# Fitting a minibinder to 7,8-dihydroneopterin aldolase

Let's begin with a phenylalanine. It sits in a loop of our target, 7,8-dihydroneopterin aldolase from Bacillota, and side chains from two helices of a 92-residue minibinder gather around its ring. The structures and effects we will look at come from a model, so treat them as likely but untested predictions.

Here is the target: MAKIMLNDMEFITKHGACPHEYEFDQKFKVDVFMYTDCVLEAGATDDLSLTINYADAYDVVADIMYGDHVDLLETLAFRIGTDLLNTYAVIDKVKVEVRKMQPPITGFNGTAAVEVTIKR

And here is the starting binder: SKEEKEMEPKLLDYAEFQLDYAENARSEDLTLEQQKSQAENAAEYIQLALRGMPNSDDEEFQEIYDKLDEAGDDVEAVIAILEELIEILENR

In silico complex, binder last:
């Protein structure tokens, strides 16, 4: 099964349950993998109408990330995944990872992430 | 204004969080590159916060912003500037 990927998308916005996350922007990164067999026919024919437009898919992600504040990374990942599935009937399965680049964890220098896989 | 009065204590709490984050850059468990990255990240997040303040044109805030920009990834400079911002906010 072929896939279309949007990797390492960066969003500077407000999400999270911590009080400062309501008031101040932070960096999030998102990866999206859209599993679809339409890629093979589109590639064989060089026909944009047979595949998913990367720019349109980015807009679906961006509408969620720049939309209303949510407390959970799970909510962001779930909404992105379900909106992509609802927008593109050709997607069989979608994987979404949302990363918080500076989680509010004292002494922690890494990132926190949630990944969801949603099947049709 | 009422909004300024409510937001400055929140900026103070955030500056304290970012100071703690930048001070963790002194950890012997981190490489020099990791230390510089933590300082630069703390500075960047404070600069974003200062620009988002309802009183973002405050002269002391603009001075802090410019100092952070000049400090770059200098761990000790970033820490000193964050301590200065905290003192400014505590005196308001």
């Amino acid at each position: 099964m072929a896939k279309i990927m949007l990797n390492d998308m960066e969003f500077i916005t407000k999400h999270g349950a911590c009080p400062h996350e309501y008031e101040f922007d932070q960096k999030f990164k998102v990866d999206v993998f859209m599993y679809t067999d339409c890629v093979l026919e589109a590639g064989a024919t060089d026909d944009l109408s047979l595949t998913i437009n990367y720019a349109d898919a980015y807009d679906v992600v961006a509408d969620i990330m720049y939309g209303d504040h949510v407390d959970l990374l799970e909510t962001l990942a779930f909404r992105i995944g379900t909106d992509l599935l609802n927008t593109y009937a050709v997607i069989d399965k979608v994987k979404v990872e949302v990363r918080k680049m500076q989680p509010p964890i004292t002494g922690f220098n890494g990132t926190a992430a949630v990944e969801v896989t949603i099947k049709r | 204004s009422k909004e300024e009065k409510e937001m400055e204590p929140k900026l103070l709490d955030y500056a304290e969080f970012q100071l703690d984050y930048a001070e963790n850059a002194r950890s012997e468990d981190l490489t020099l590159e990791q230390q510089k990255s933590q300082a630069e990240n703390a500075a960047e997040y404070i600069q974003l916060a200062l620009r988002g303040m309802p009183n973002s044109d405050d002269e002391e805030f603009q001075e802090i912003y410019d100092k952070l920009d000049e400090a770059g990834d200098d761990v000790e400079a970033v820490i000193a500037i964050l301590e200065e911002l905290i003192e400014i906010l505590e005196n308001r």

That phenylalanine is target F24, surrounded by binder M7, K10, L11 and Y14 from helix 1 and A49 from helix 2. Farther along, helix 1 meets target H20, Q102 and P104, while helix 2 meets target Q26, K27, Q102 and N109. Each design makes a few swaps in the best binder so far, which we'll call the reference, and is compared with it.

## The binder's periphery and the patch at target F24

We start with K2E in helix 1 and Q35R in helix 2, and predicted affinity stays about the same. Neither position has a steady contact with the target, before or after, which probably explains why the charge changes matter so little. We keep the starting binder as the reference.

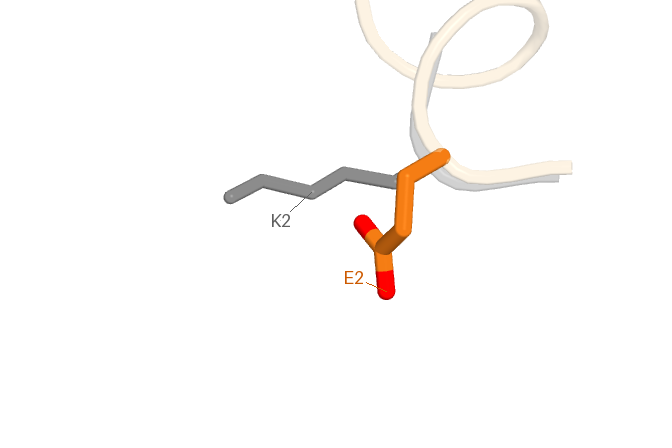
K2E, with the old side chain in gray and the new in orange; target residues, blue in these close-ups, are too distant to appear. These views use one predicted model apiece and draw its polar contacts as dashes; the text goes by what most predictions agree on, which may be fewer bonds.

Now take L11N and A49L. Computed binding goes down sharply, and the model cannot place the binder with confidence. Both original residues rest against target F24. Asparagine puts a polar amide where leucine offered a greasy surface, and leucine needs much more room than alanine, so either swap could be responsible.

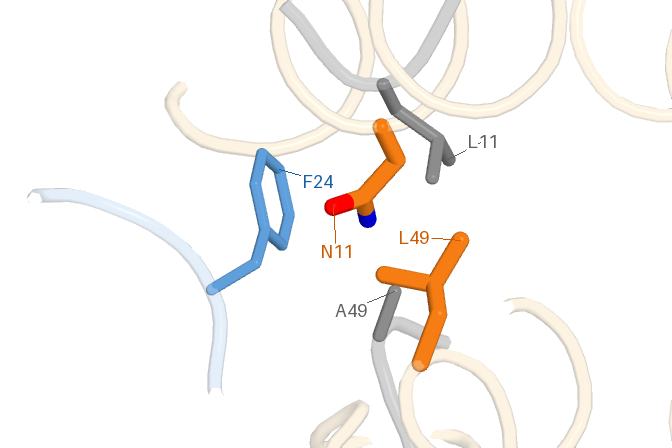
A49L and L11N beside target F24.

The combination of Y14E, Q18K and Y45G is predicted to weaken binding greatly, again leaving no reliable bound structure. In the reference, binder Y14 covers target H20 and F24, Q18 hydrogen-bonds to target Q102, and Y45 lies across target Q26, K27 and Q102. The design removes both rings and the amide together, so we can't divide up the loss.

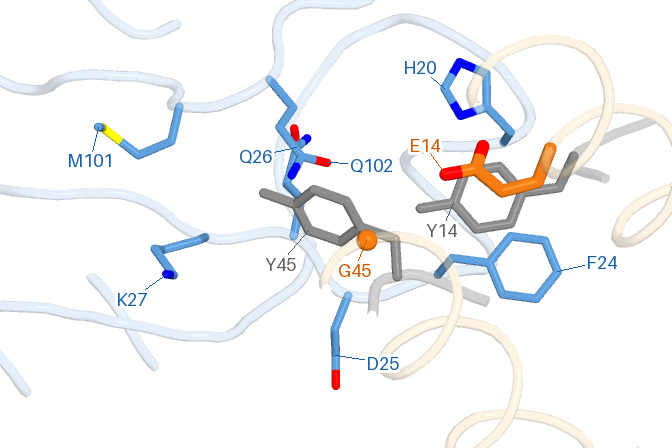
Y14E and Y45G with target H20, F24, Q26, K27 and Q102.

With Y14M and A49R, predicted affinity is far lower and the binder's placement is uncertain. Methionine is hydrophobic, but lacks the flat face that tyrosine presents to target H20 and F24. Arginine brings bulk and charge to the spot where alanine touches F24. Both larger residues at binder position 49 accompany steep losses, which suggests tight space, though neither comes alone.

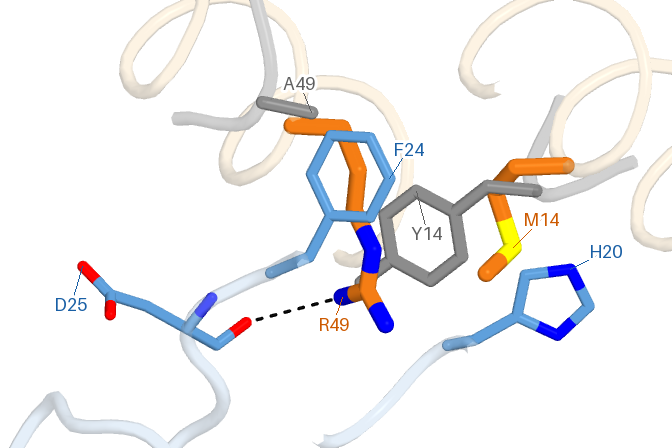
Y14M and A49R near target H20, F24 and D25.

## Helix 2 along target Q26 and K27

Next come M7F, E44D and Y45H, and predicted affinity falls. On helix 2, D44 keeps the salt bridge to target K27, while H45 retains tyrosine's partners and adds a hydrogen bond to the K27 backbone. On helix 1, F7 loses methionine's contact with target F24 and only grazes E23. That lost packing is a plausible cause.

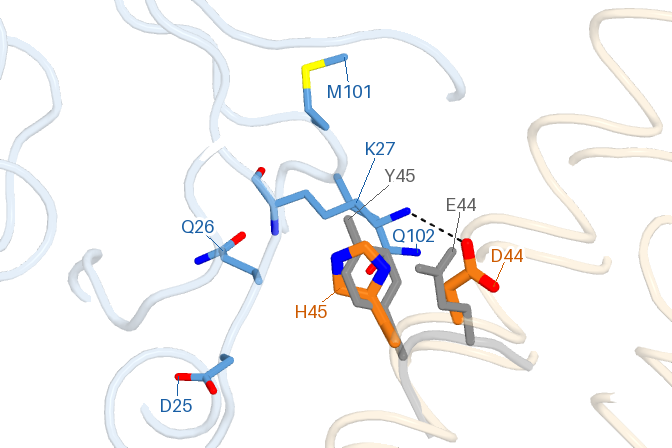
Y45H and E44D with target Q26, K27 and Q102.

Y45L and L48I, both on helix 2, are predicted to strengthen binding. Leucine 45 touches less than tyrosine did, keeping only target Q26. But where L48 just brushed target I12, the branched I48 settles against I12 and D25. Binder Y14, D20 and Y21 also gain hydrogen bonds to the target backbone at D25, G107 and M101, respectively. Perhaps the pair lets the binder seat more closely. This becomes the reference.

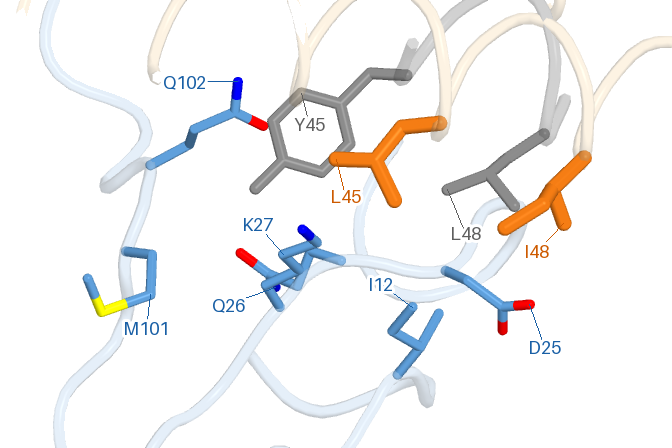
Y45L and L48I with target I12, D25, Q26, K27 and Q102.

Add Y14F and N41L, and computed binding goes up. Binder F14 gives up the hydrogen bond to the target D25 backbone but still covers H20 and F24. On helix 2, L41 trades asparagine's hydrogen bond to target K27 for packing against both K27 and Q102. Binder Y21 loses its contacts with target M101, N109 and G110. Apparently nonpolar fit can outweigh hydrogen bonds here; remember that lysine and glutamine have carbon stems to lean on. Both swaps enter the reference.

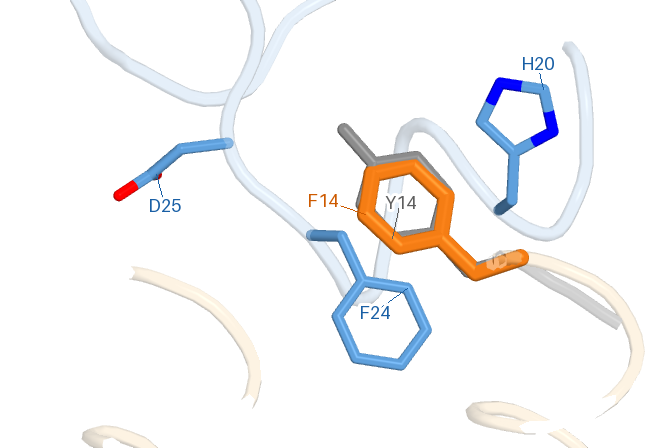
Y14F beside target H20, F24 and D25.

## The polar contacts and their neighbours

S27D, D29A and G52K leave predicted affinity essentially unchanged. In the binder's loop, D27 turns a glancing contact with target N109 into a hydrogen bond, while position 29 stays clear of the target. On helix 2, K52 reaches target D25 for a new salt bridge, and Q38 gains packing against target N109. Polar pairs must compete with water, which may be why these additions bring no net gain. The reference stands.

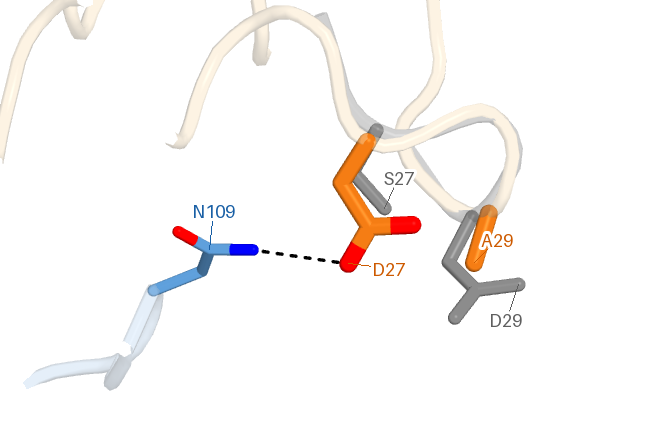
S27D and D29A with target N109.

What about Y21E and A42S? Computed binding holds level. Binder E21 lies against target Q102 as tyrosine did, and S42 hydrogen-bonds to Q102 where alanine hardly reached it. Meanwhile, binder D20 loses its bond to the target G107 backbone. The gains and losses may cancel, and we carry neither swap forward.

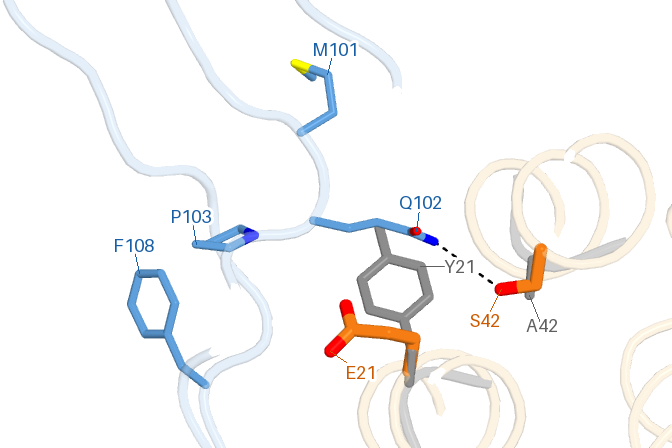
Y21E and A42S with target M101, Q102, P103 and F108.

Predicted affinity is lower with K10I and L41E. Binder I10 packs against target H20, E23 and F24, but cannot make lysine's salt bridge to E23. Binder E41 gains a salt bridge to target K27 and loses leucine's contact with Q102. Elsewhere, binder M53 meets target F24, and F17 leaves H20. The original arrangement, with charge at 10 and a nonpolar residue at 41, seems the better match.

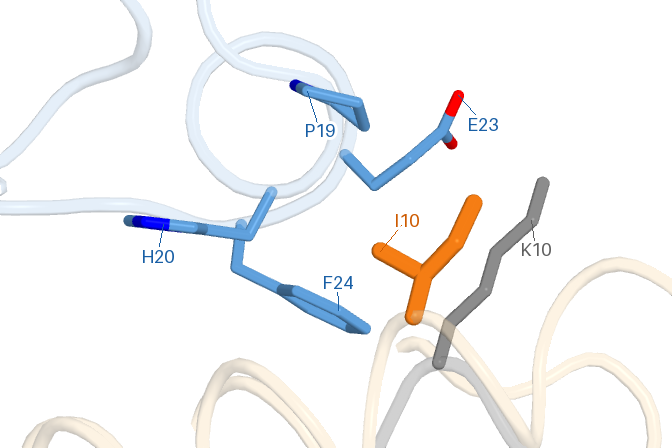
K10I beside target P19, H20, E23 and F24.

The set E40K, L45Y and D69E is predicted to diminish binding. Positions 40 and 69 make no steady target contact in either form, so look at 45. The restored tyrosine spans target Q26, K27 and Q102 and hydrogen-bonds to the K27 backbone. Yet binder L41 loses K27, and binder D20 and N24 both lose target G107. The ring may be making its own contacts at the expense of others.

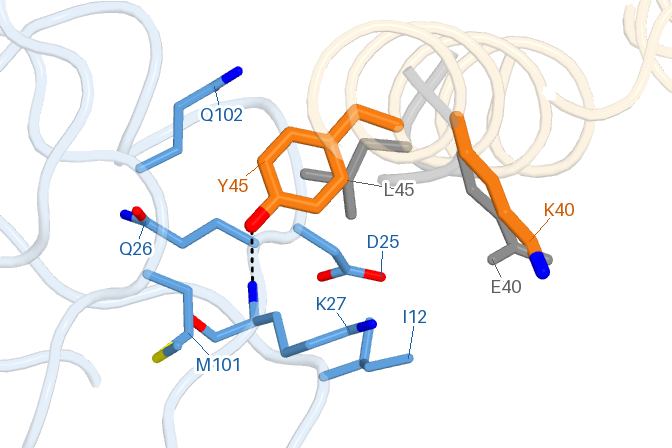
L45Y and E40K with target Q26, K27 and Q102.

Computed binding goes down with F17A, E44G and L45I. Binder I45 keeps leucine's contact with target Q26. However, A17 only skims target H20, where phenylalanine covered H20, Q102 and P104. G44 abandons the salt bridge to target K27, and glycine also tends to loosen a helix. New contacts from binder D20 and N24 to target T106 and F108 evidently don't compensate.

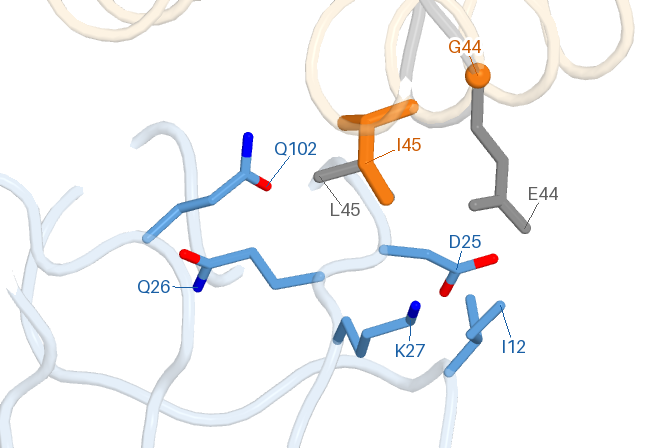
L45I and E44G with target I12, Q26 and K27.

## The target loop around N109

Now P9A, N24L and I81V: predicted affinity rises. Positions 9 and 81 make no steady target contact, though replacing proline could steady helix 1. Binder L24 keeps asparagine's contact with target G107 and extends to N109, and L41 picks up target M101. Binder D20 loses its bond to G107, and E44 comes near the like-charged target E10. Broader nonpolar packing may outweigh those costs. All three swaps join the reference.

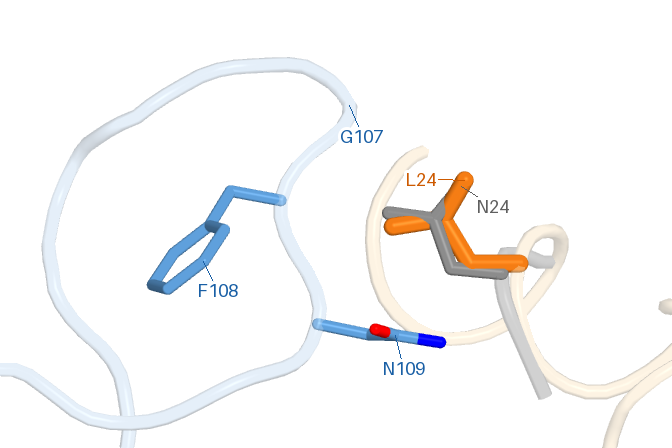
N24L beside target G107, F108 and N109.

Q38I, A42S and G52K, all on helix 2, are predicted to boost binding. Binder I38 stays against target N109 without glutamine's hydrogen bond, S42 only brushes target Q102, and K52 forms a salt bridge with target D25. Since A42S and G52K each appeared earlier in designs with no net change, Q38I is a tempting explanation, but the surroundings differ and nothing isolates it. We adopt this design as the reference.

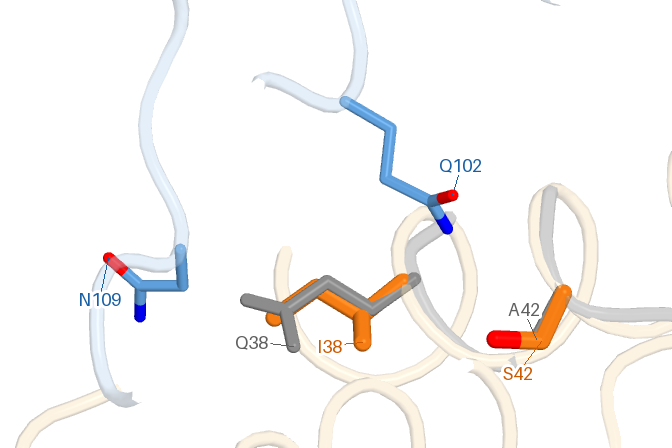
Q38I and A42S with target Q102 and N109.

## The contacts at target H20 and K27

With K10R, F17V and E44A, predicted affinity falls steeply. Binder R10 keeps the salt bridge to target E23 but packs against P19 in place of F24. V17 retains only target P104, losing H20 and Q102, and A44 loses the K27 salt bridge. Binder L24, I38 and L41 also shed contacts with target G107, N109 and M101, which suggests the disturbance spreads along the interface.

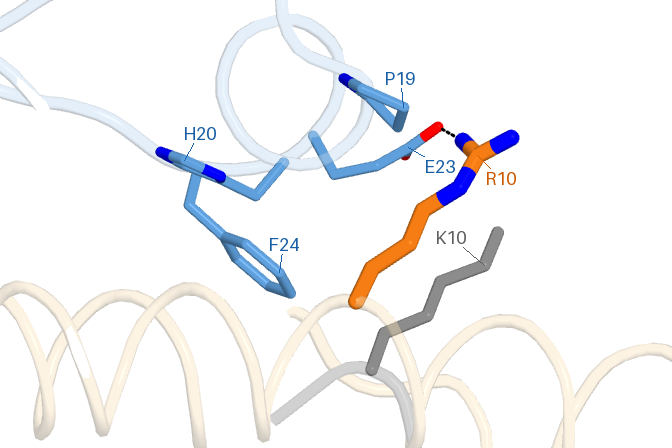
K10R beside target P19, H20, E23 and F24.

L11I, L41F and E44S are predicted to weaken binding substantially. Binder I11 still touches target F24, and F41 keeps leucine's partners, target K27, M101 and Q102. S44 escapes the like charge of target E10 but forfeits the salt bridge to K27. Binder I38 also loses target N109, and L45 loses a contact it has by now made with Q102. The missing bridge, altered side-chain shapes, or both could be the cause.

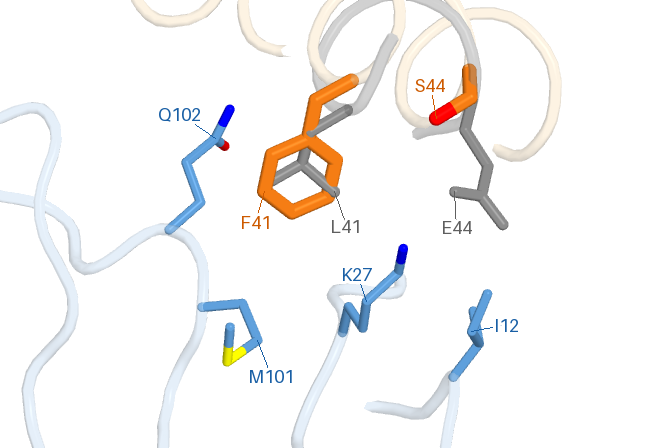
L41F and E44S with target I12, K27, M101 and Q102.

For F14L and E44T, predicted affinity is much lower. Binder L14 holds on to target F24 but no longer reaches H20. T44 makes no steady target contact, so the K27 salt bridge is gone, and binder L45 slips off target Q102. Every design that replaces E44 loses ground, though always with other swaps alongside. The reference stays as it is.

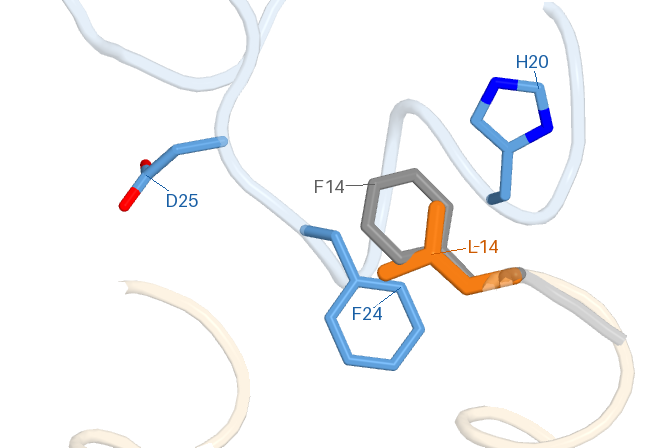
F14L beside target H20, F24 and D25.

## What this target asks of a binder

The best design carries P9A, Y14F, N24L, Q38I, N41L, A42S, Y45L, L48I, G52K and I81V. Its predicted affinity is far higher than that of the starting binder, and its interface is modelled with confidence.

Here is its sequence: SKEEKEMEAKLLDFAEFQLDYAELARSEDLTLEQQKSIAELSAELIQIALRKMPNSDDEEFQEIYDKLDEAGDDVEAVIAVLEELIEILENR

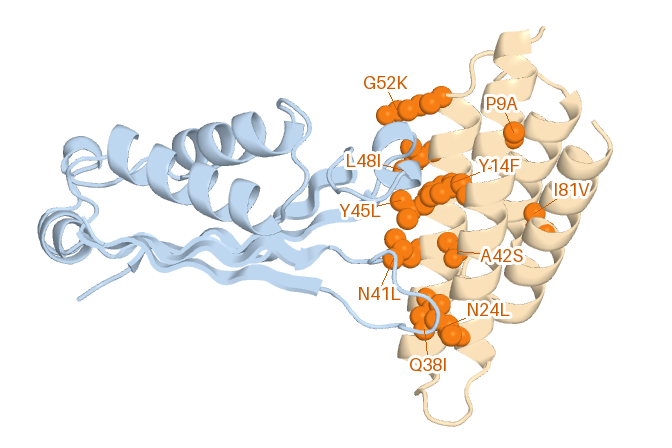
The final complex, with the target in pale blue, the binder in pale orange and the changed side chains as orange spheres.

The predictions favor a close nonpolar fit around target F24, built from binder M7, L11, F14 and a small A49. They favor aromatic rings at binder positions 14 and 17, which both reach target H20, with F17 also covering Q102 and P104. Binder Q18 adds a hydrogen bond to Q102, while position 21 appears more tolerant.

Across the rest of the site, they favor medium-sized aliphatic side chains. Binder L24 and I38 meet the loop around target N109, L41 lies against target K27, M101 and Q102, L45 against Q26 and Q102, and I48 against I12 and D25. Complementary charges complete the surface: binder K10 with target E23, E44 with target K27 and, less certainly needed, K52 with target D25.

Because the swaps come in groups, the warnings are inferences too. The predictions argue against bulk at binder position 49, losing the rings at 14 or 17, placing rings at 41 or 45, and giving up the glutamate at 44. Extra hydrogen bonds and salt bridges alone do not reliably raise computed binding; on this target, the model seems to prefer side chains that fit closely and leave their neighbours' contacts intact.